# A minibinder against an SCP2 sterol-binding domain

## The starting interface

The target is an SCP2 sterol-binding domain-containing protein from Anaerolineae.

Target sequence: MPKRFLSIEDAFRFLEEHFLPEKATETDVTVQLHLTGEGGGDWFIRIQGGQLKVVPGVAEGMPDLTVTVNTADYLALLNGEMDPLAAYLRGRVQVQGEVKLVYRLQYLFRLPEA

The starting design is a helical minibinder of 75 residues: MLSVKEVVEKAKNMNKEQRKEFAEKFEKTKYSRKDKAFLALALLALDYAEREGGSEESRKQARKIIEEIYELSQQ

Backbone model:
């Protein structure tokens, strides 16, 4: 893996750069991300009509999916440094809402294989 | 070695303690990161259903979600 995400901003930029609009023309979802701890904060990801927006703050409506995880763990997961099953086992990620969206959304991005 | 679908099917009928033990064994395997992520999502859906009171309806919904996630993985 040639590059590591060192900040939340780097991770969000990657998502924006690898988003596949042609696969999201019928998509209308809002994902709330609560990143706890140092460097964290709240962002929501809005995917609508083939467009993706990463917006600081809390979504005004009810998001389809809410993910809560501390910032270091989130970066470790994205960087392939933490096993997703291990993260679940240790209670490091909390997910609320339409859980299937986590899996479905991966097809909207050109993601590197870890 | 079982497919990840077969692994998830086993987990659907497990209680919380059985799922934890099962996941610990699966963590030590050489399944891909994608397959481990699918299992983690399935276990989260099952655990979420139990947090909602563990009703038959919530458990049925979790199983349906798991099947939908699997179907998406086939694309």
């Amino acid at each position: 893996m040639p590059k590591r995400f060192l900040s939340i901003e780097d991770a969000f930029r990657f998502l924006e750069e690898h988003f596949l609009p042609e696969k999201a023309t019928e998509t209308d979802v809002t994902v709330q991300l609560h990143l706890t701890g140092e460097g964290g904060g709240d962002w929501f990801i809005r995917i609508q009509g083939g467009q993706l927006k990463v917006v600081p703050g809390v979504a005004e409506g009810m998001p389809d999916l809410t993910v809560t995880v501390n910032t270091a763990d989130y970066l470790a997961l994205l960087n392939g440094e933490m096993d997703p099953l291990a993260a679940y086992l240790r209670g490091r990620v909390q997910v609320q809402g339409e859980v299937k969206l986590v899996y479905r959304l991966q097809y909207l991005f050109r993601l590197p294989e870890a | 070695m079982l497919s990840v679908k077969e692994v998830v099917e086993k987990a659907k009928n497990m209680n919380k303690e059985q799922r934890k033990e099962f996941a610990e064994k699966f963590e030590k395997t050489k399944y891909s990161r994608k397959d481990k992520a699918f299992l983690a999502l399935a276990l989260l859906a099952l655990d979420y259903a139990e947090r909602e009171g563990g009703s038959e309806e919530s458990r049925k919904q979790a199983r349906k979600i798991i099947e939908e996630i699997y179907e998406l993985s086939q694309q």

All structures and effects here come from structure prediction rather than measurement, so real binding may differ.

The binder presents helices 2, 3 and 4 to the target. In helix 2, Ala23, Glu24, Phe26 and Glu27 lie along target Leu85, Ala86 and Leu89. Helix 3 covers target Pro84, Leu85, Tyr88, Val102 and Tyr103, while its Arg33 hydrogen bonds to the target backbone and its Lys36 pairs with target Asp83. In helix 4, Ile69 and Leu72 meet target Tyr103, and Glu68 forms a salt bridge with target Lys100.

Each round makes swaps in the current lead, the best design so far. Swaps are always in the binder, and residues numbered above 75 always belong to the target.

## Helices 2 and 3 along the target's surface

Round 1 makes L39P, L43V and Y48S. Judged against the starting design, this variant's predicted hold is looser. The original helix 3 side chains rest on target Leu85, Tyr88 and Gln96, respectively, but the variant cannot be placed reliably. Proline disrupts helices and the other replacements are smaller, so any of them could contribute.

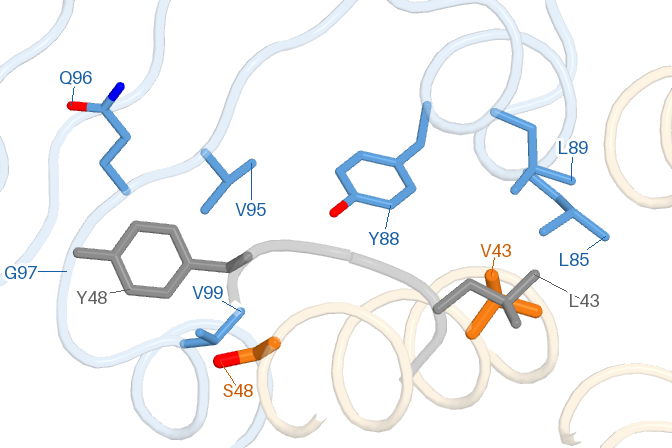
L43V and Y48S near target Tyr88 and Gln96, with old side chains gray, new ones orange and target residues blue. The close-ups each come from a single predicted structure, whose polar contacts are dashed; the text counts only contacts that most of the models share.

Round 2 tries E24D and D47N. Relative to the current lead, the pair is predicted to bind worse. Glu24 lies against target Leu89, and Asp47 only grazes Tyr88. The variant's position is uncertain, so contacts cannot show whether the shorter acid or the lost charge matters.

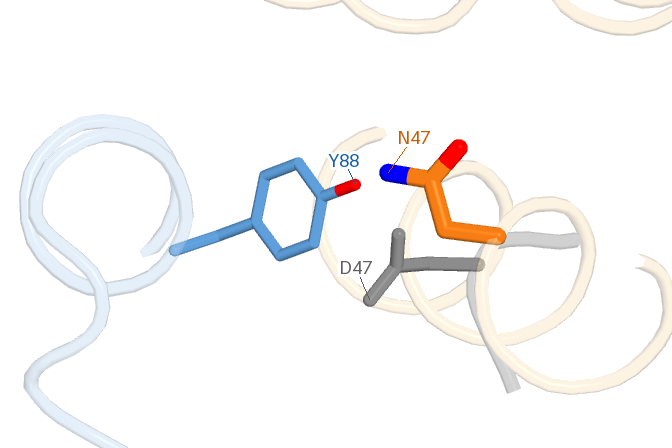
D47N beside target Tyr88, with the variant laid onto the earlier design's pose.

Round 3 combines K20E and R33M, and predicted binding is lower. Lys20 hardly reaches target Leu89, whereas Arg33 lies on Pro84 and hydrogen bonds to the backbone of Leu77. Methionine's side chain cannot donate that bond, a plausible cost, though again no dependable pose emerges.

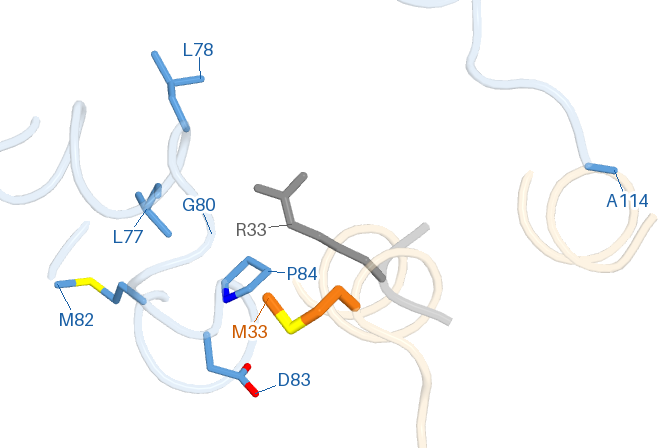
R33M near target Leu77, Met82 and Pro84.

Round 4 pairs K20A with E24D. The modelled hold is looser than the lead's. Both swaps shorten helix 2 side chains beside target Leu89, and the new contacts are unresolved. E24D recurs from round 2, suggesting a cost without isolating it. The starting design remains the lead.

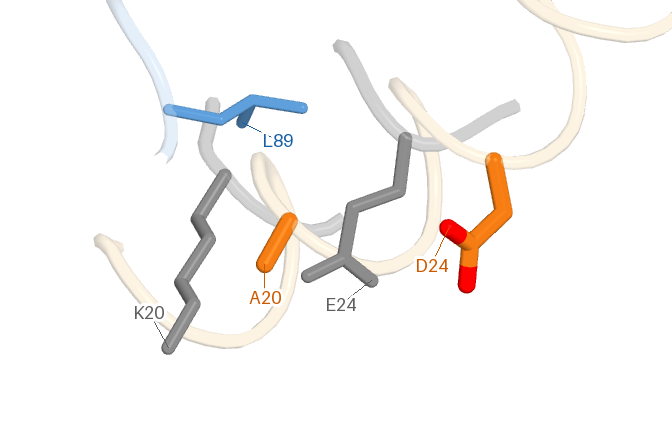
E24D and K20A near target Leu89, with the variant laid onto the earlier design's pose.

## Helices 3 and 4 around target Tyr103

Round 5 makes A37I and I69L. Relative to the current lead, this variant is expected to bind far better. In helix 3, Ala37 meets only target Pro84, while Ile37 also reaches Tyr103. In helix 4, Leu69 keeps isoleucine's contacts with Lys100 and Tyr103 and adds Val99. Elsewhere, Glu27 gains a salt bridge with target Arg90. Fuller burial of nonpolar surface is a likely explanation, though the credit cannot be divided. Both swaps carry forward.

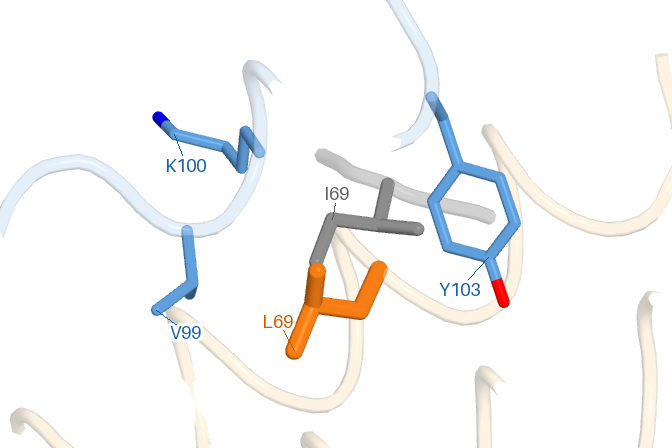
I69L among target Val99, Lys100 and Tyr103.

Round 6 brings K34T, E68K and S73N, and computed binding is much lower. Thr34 replaces a backbone hydrogen bond to target Tyr103 with a bond to Gln106, and Asn73 adds one to Tyr103. Lys68, however, turns the salt bridge with target Lys100 into a meeting of like charges. That repulsion may outweigh the new polar contacts.

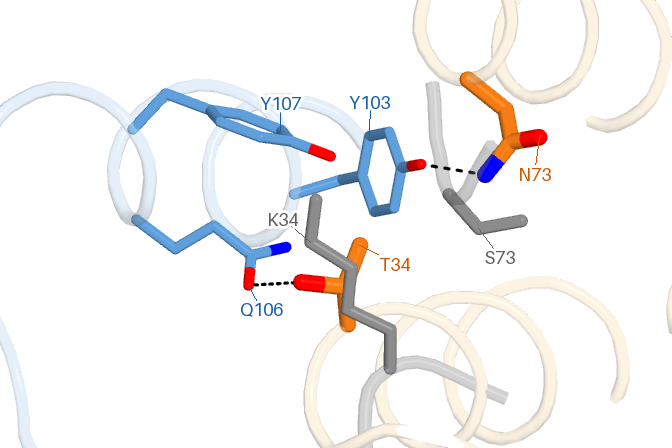
K34T and S73N near target Tyr103 and Gln106.

Round 7 tests I37T, L43Y and L72P. Judged against the current lead, the predicted hold is looser. The binder shifts, and Tyr43 engages target Leu85, Tyr88 and Leu89 more fully than leucine does. But the smaller, polar Thr37 loses Tyr103 and scarcely meets Pro84, while Pro72 gives up leucine's contacts with Lys100, Tyr103 and Arg104. Uncovering Tyr103 and straining helix 4 are plausible costs.

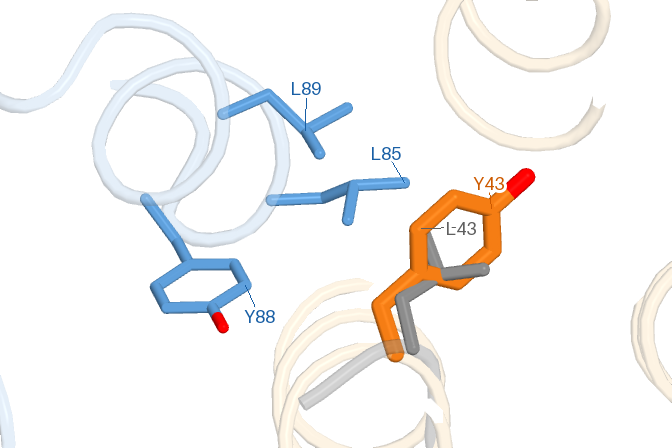
L43Y against target Leu85, Tyr88 and Leu89, with the old binder laid onto the new pose.

## The flanks near target Leu89 and Val95

Round 8 combines K20A, F26M and Y48Q. Relative to the current lead, the trio is predicted to bind far better. Flexible Met26 settles onto target Leu85, which Phe26 only skims in the lead. Ala20 lets go of Leu89, while Arg19 takes up that contact and Ala23 gains Ala86 and Arg90. Gln48 gives up tyrosine's hydrogen bond to the Val95 backbone and only brushes that region.

A closer seating of helix 2 may explain the gain. K20A also appears in round 4, so its value may depend on the changes around it. All three swaps carry forward.

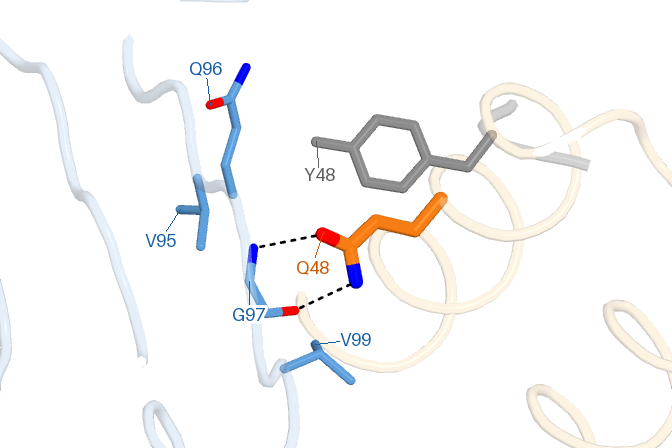
Y48Q beside target Val95, Gln96, Gly97 and Val99.

Round 9 makes R19P and L44F, and expected binding is much lower. Pro19 nearly loses arginine's contact with target Leu89. Phe44 meets Tyr88, Val95 and Val99 just as leucine does, but Asp47 loses a hydrogen bond to Tyr88. The ring may crowd this spot, or proline may disturb helix 2.

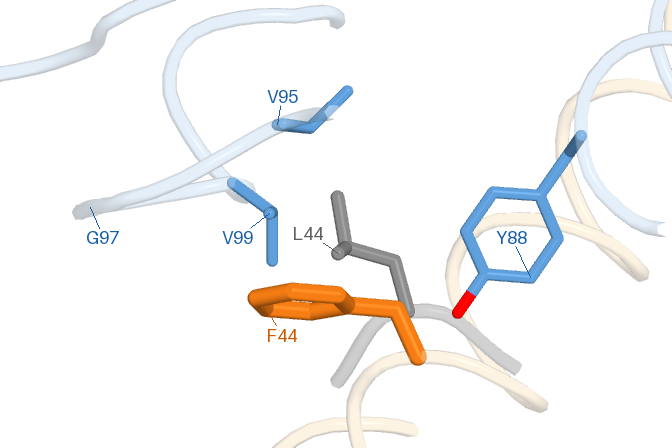
L44F among target Tyr88, Val95 and Val99.

Round 10 tries L39Y and L69V. The variant's modelled hold is looser than the lead's. Tyr39 finds no partner beyond leucine's, target Leu85. The shorter Val69 keeps Tyr103 but loses Lys100, and neighbouring Glu68 also packs less against that lysine. Position 69 may need leucine's reach.

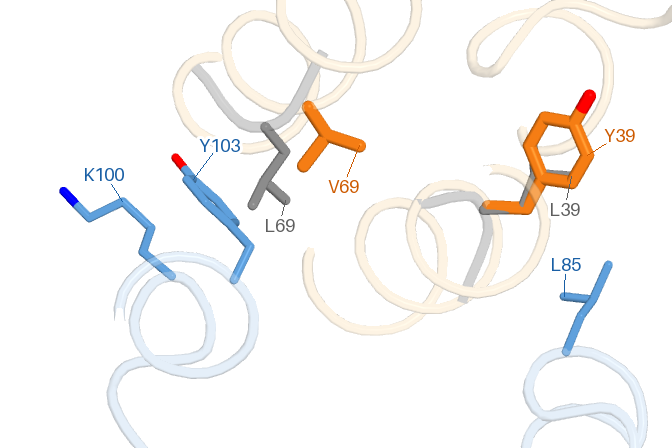
L69V and L39Y with target Leu85, Lys100 and Tyr103.

Round 11 pairs K30P with L44A. Relative to the current lead, this variant is predicted to bind better. Position 30 sits in a loop and has no lasting target contact as either residue. Ala44 keeps target Tyr88 but gives up Val95 and Val99, so added contact does not explain the gain. Proline might stiffen the loop, or alanine might relieve crowding. Both swaps carry forward.

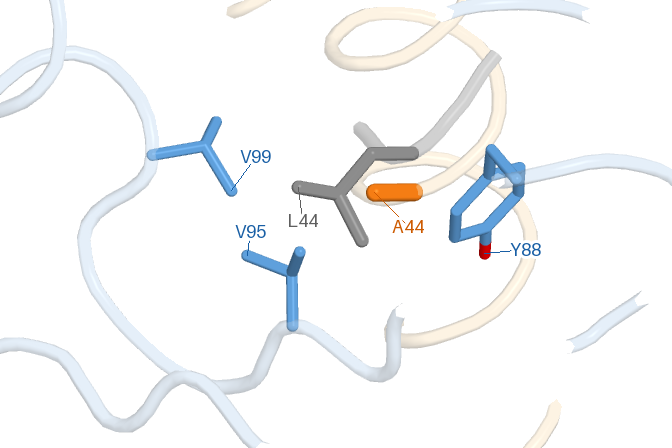
L44A facing target Tyr88, Val95 and Val99.

Round 12 makes R19H and A44L, and predicted binding is lower. His19 retains arginine's contact with target Leu89. Leu44 regains Val95 and Val99, but Asp47 loses its hydrogen bond to Tyr88, as it does with Phe44. This fits a preference for a small residue at 44, although the histidine could also be responsible.

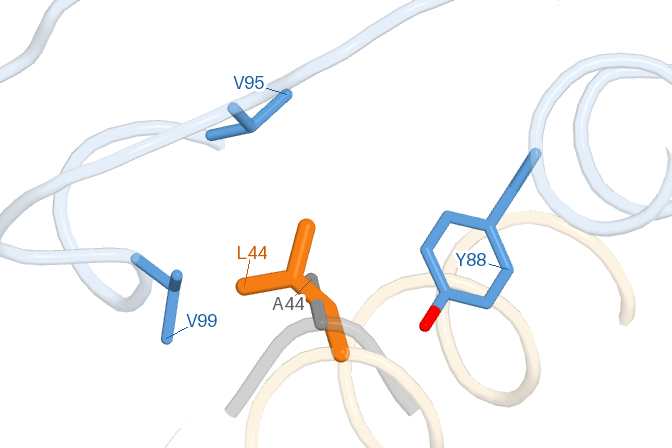
A44L facing target Tyr88, Val95 and Val99.

## Side chains facing target Leu85, Lys100 and Tyr103

Round 13 tests L39Y, A40G and L72F. Judged against the current lead, the predicted hold is far looser. Tyr39 again simply keeps target Leu85. Gly40 lacks the methyl group that rests on Tyr88, and glycine tends to destabilize helices. Phe72 keeps Tyr103 but loses Lys100, while Ile37 slips off Tyr103. The fit seems to suffer in several places at once.

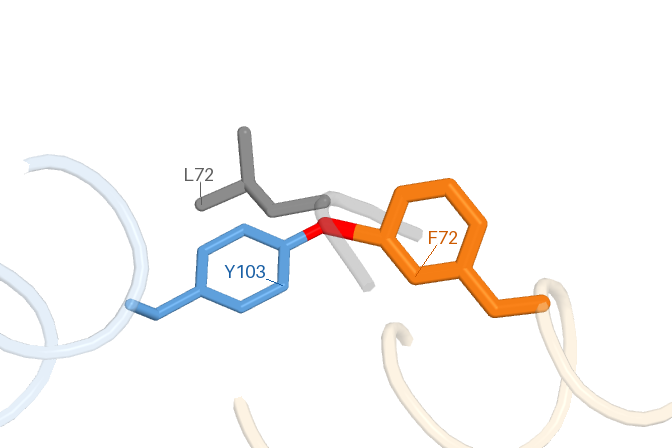
L72F beside target Tyr103, with the old binder laid onto the new pose.

Round 14 brings L41Y, E68Q and L72V. Relative to the current lead, this set is expected to bind far worse. Tyr41 adds target Val99 and Lys100 to leucine's partners, Val102 and Tyr103. Neutral Gln68 loses the Lys100 salt bridge, however, and Val72 only grazes Tyr103. Leu69 also loses Val99, so the larger ring may be displacing helix 4's contacts.

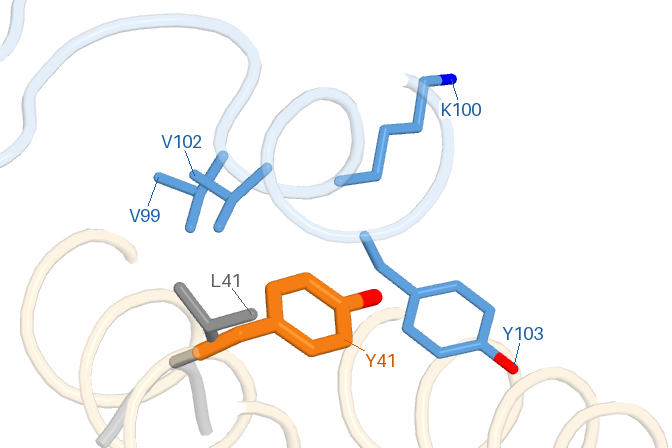
L41Y among target Val99, Lys100, Val102 and Tyr103.

Round 15 combines E27V, E68P and L69I, and computed binding is much lower. Val27 touches target Leu85 and Ala86 but cannot pair with Arg90, a role Glu24 takes over. Pro68 loses Lys100 and probably strains helix 4, and Ile69 no longer reaches Val99. Every swap tried at 68 removes the salt bridge and accompanies a large predicted drop, though never on its own.

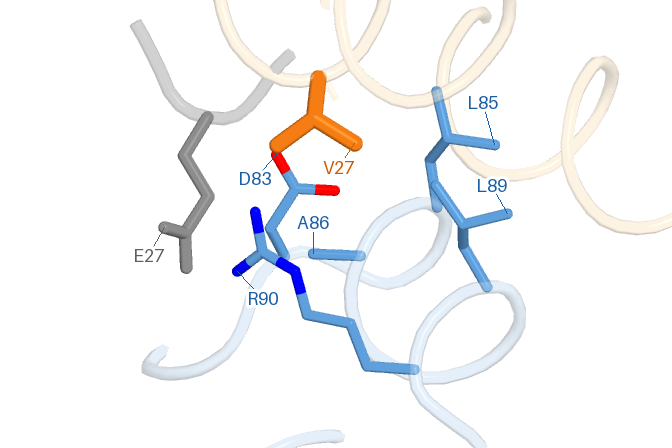
E27V near target Leu85, Ala86 and Arg90.

Round 16 makes L41W and A44Q. The expected hold is far looser than the lead's. Trp41 keeps target Val102 but trades Tyr103 for Val95 and Val99, and Ile37 loses Tyr103 too. Gln44 keeps Tyr88 and adds a hydrogen bond to the Val95 backbone. The extra bulk may push helix 3 away from Tyr103.

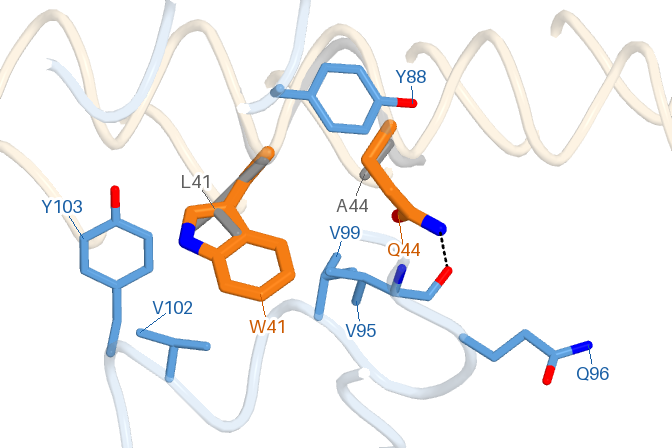
L41W and A44Q near target Tyr88, Val95, Val102 and Tyr103.

Round 17 pairs F22E with M26Y. Relative to the current lead, this variant is predicted to bind far worse. Glu22 loses phenylalanine's faint contact with target Leu89, and Tyr26 only skims Leu85, where methionine sits closely. These small contact changes hardly explain so large a drop. A charge in place of Phe22 may upset the binder's own packing.

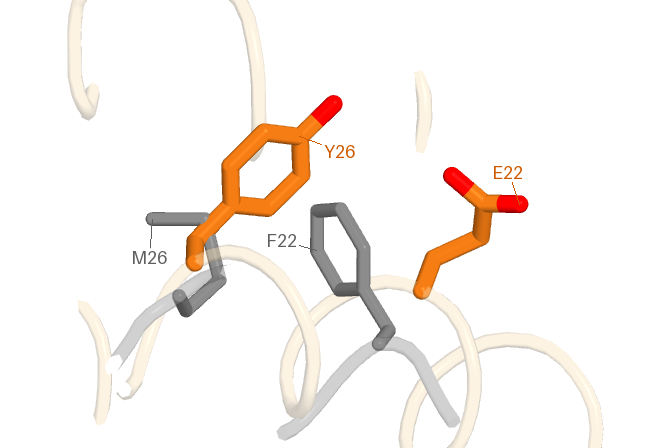
M26Y and F22E, with the old binder laid onto the new pose and no target residue near enough to draw.

## What this target wants from a binder

The best design overall comes from round 11 and carries K20A, F26M, K30P, A37I, L44A, Y48Q and I69L. It is predicted to bind far better than the start, and its interface is modelled with confidence.

Final sequence: MLSVKEVVEKAKNMNKEQRAEFAEKMEKTPYSRKDKIFLALALAALDQAEREGGSEESRKQARKIIEELYELSQQ

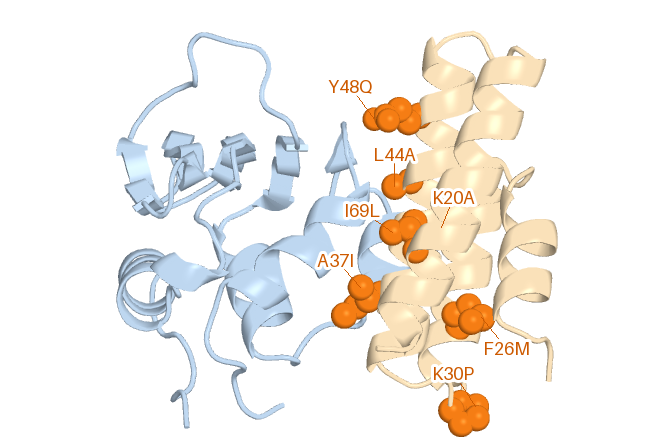
The whole final complex, with the target pale blue, the binder pale orange and side chains that differ from the start as orange spheres.

Because swaps always come in groups, preferences at single positions are inferences. The predictions favor aliphatic side chains around target Tyr103: Ile37 reaching across from Pro84, Leu41 beside Val102, and Leu69 and Leu72 alongside Lys100. They favor Met26 and Leu39 on target Leu85, with Arg19 and a small Ala23 at Leu89. Target Tyr88 is covered by Ala40, Leu43 and Ala44, and hydrogen bonds to Asp47.

Around this nonpolar centre, the predictions favor complementary charges: Glu68 with target Lys100, Glu27 with Arg90, and Lys36 with Asp83. Hydrogen bond donors serve the exposed target backbone, Arg33 at Leu77 and Met82, and Gln48 at Gly97.

They disfavor proline or glycine within the helices, aromatic rings at 26, 39, 41 or 72, bulk at 44, shorter side chains at 37, 69 or 72, and losing the negative charge at 68. In these models, a side chain that reaches more of the target is a poor bargain when its neighbours lose their own contacts.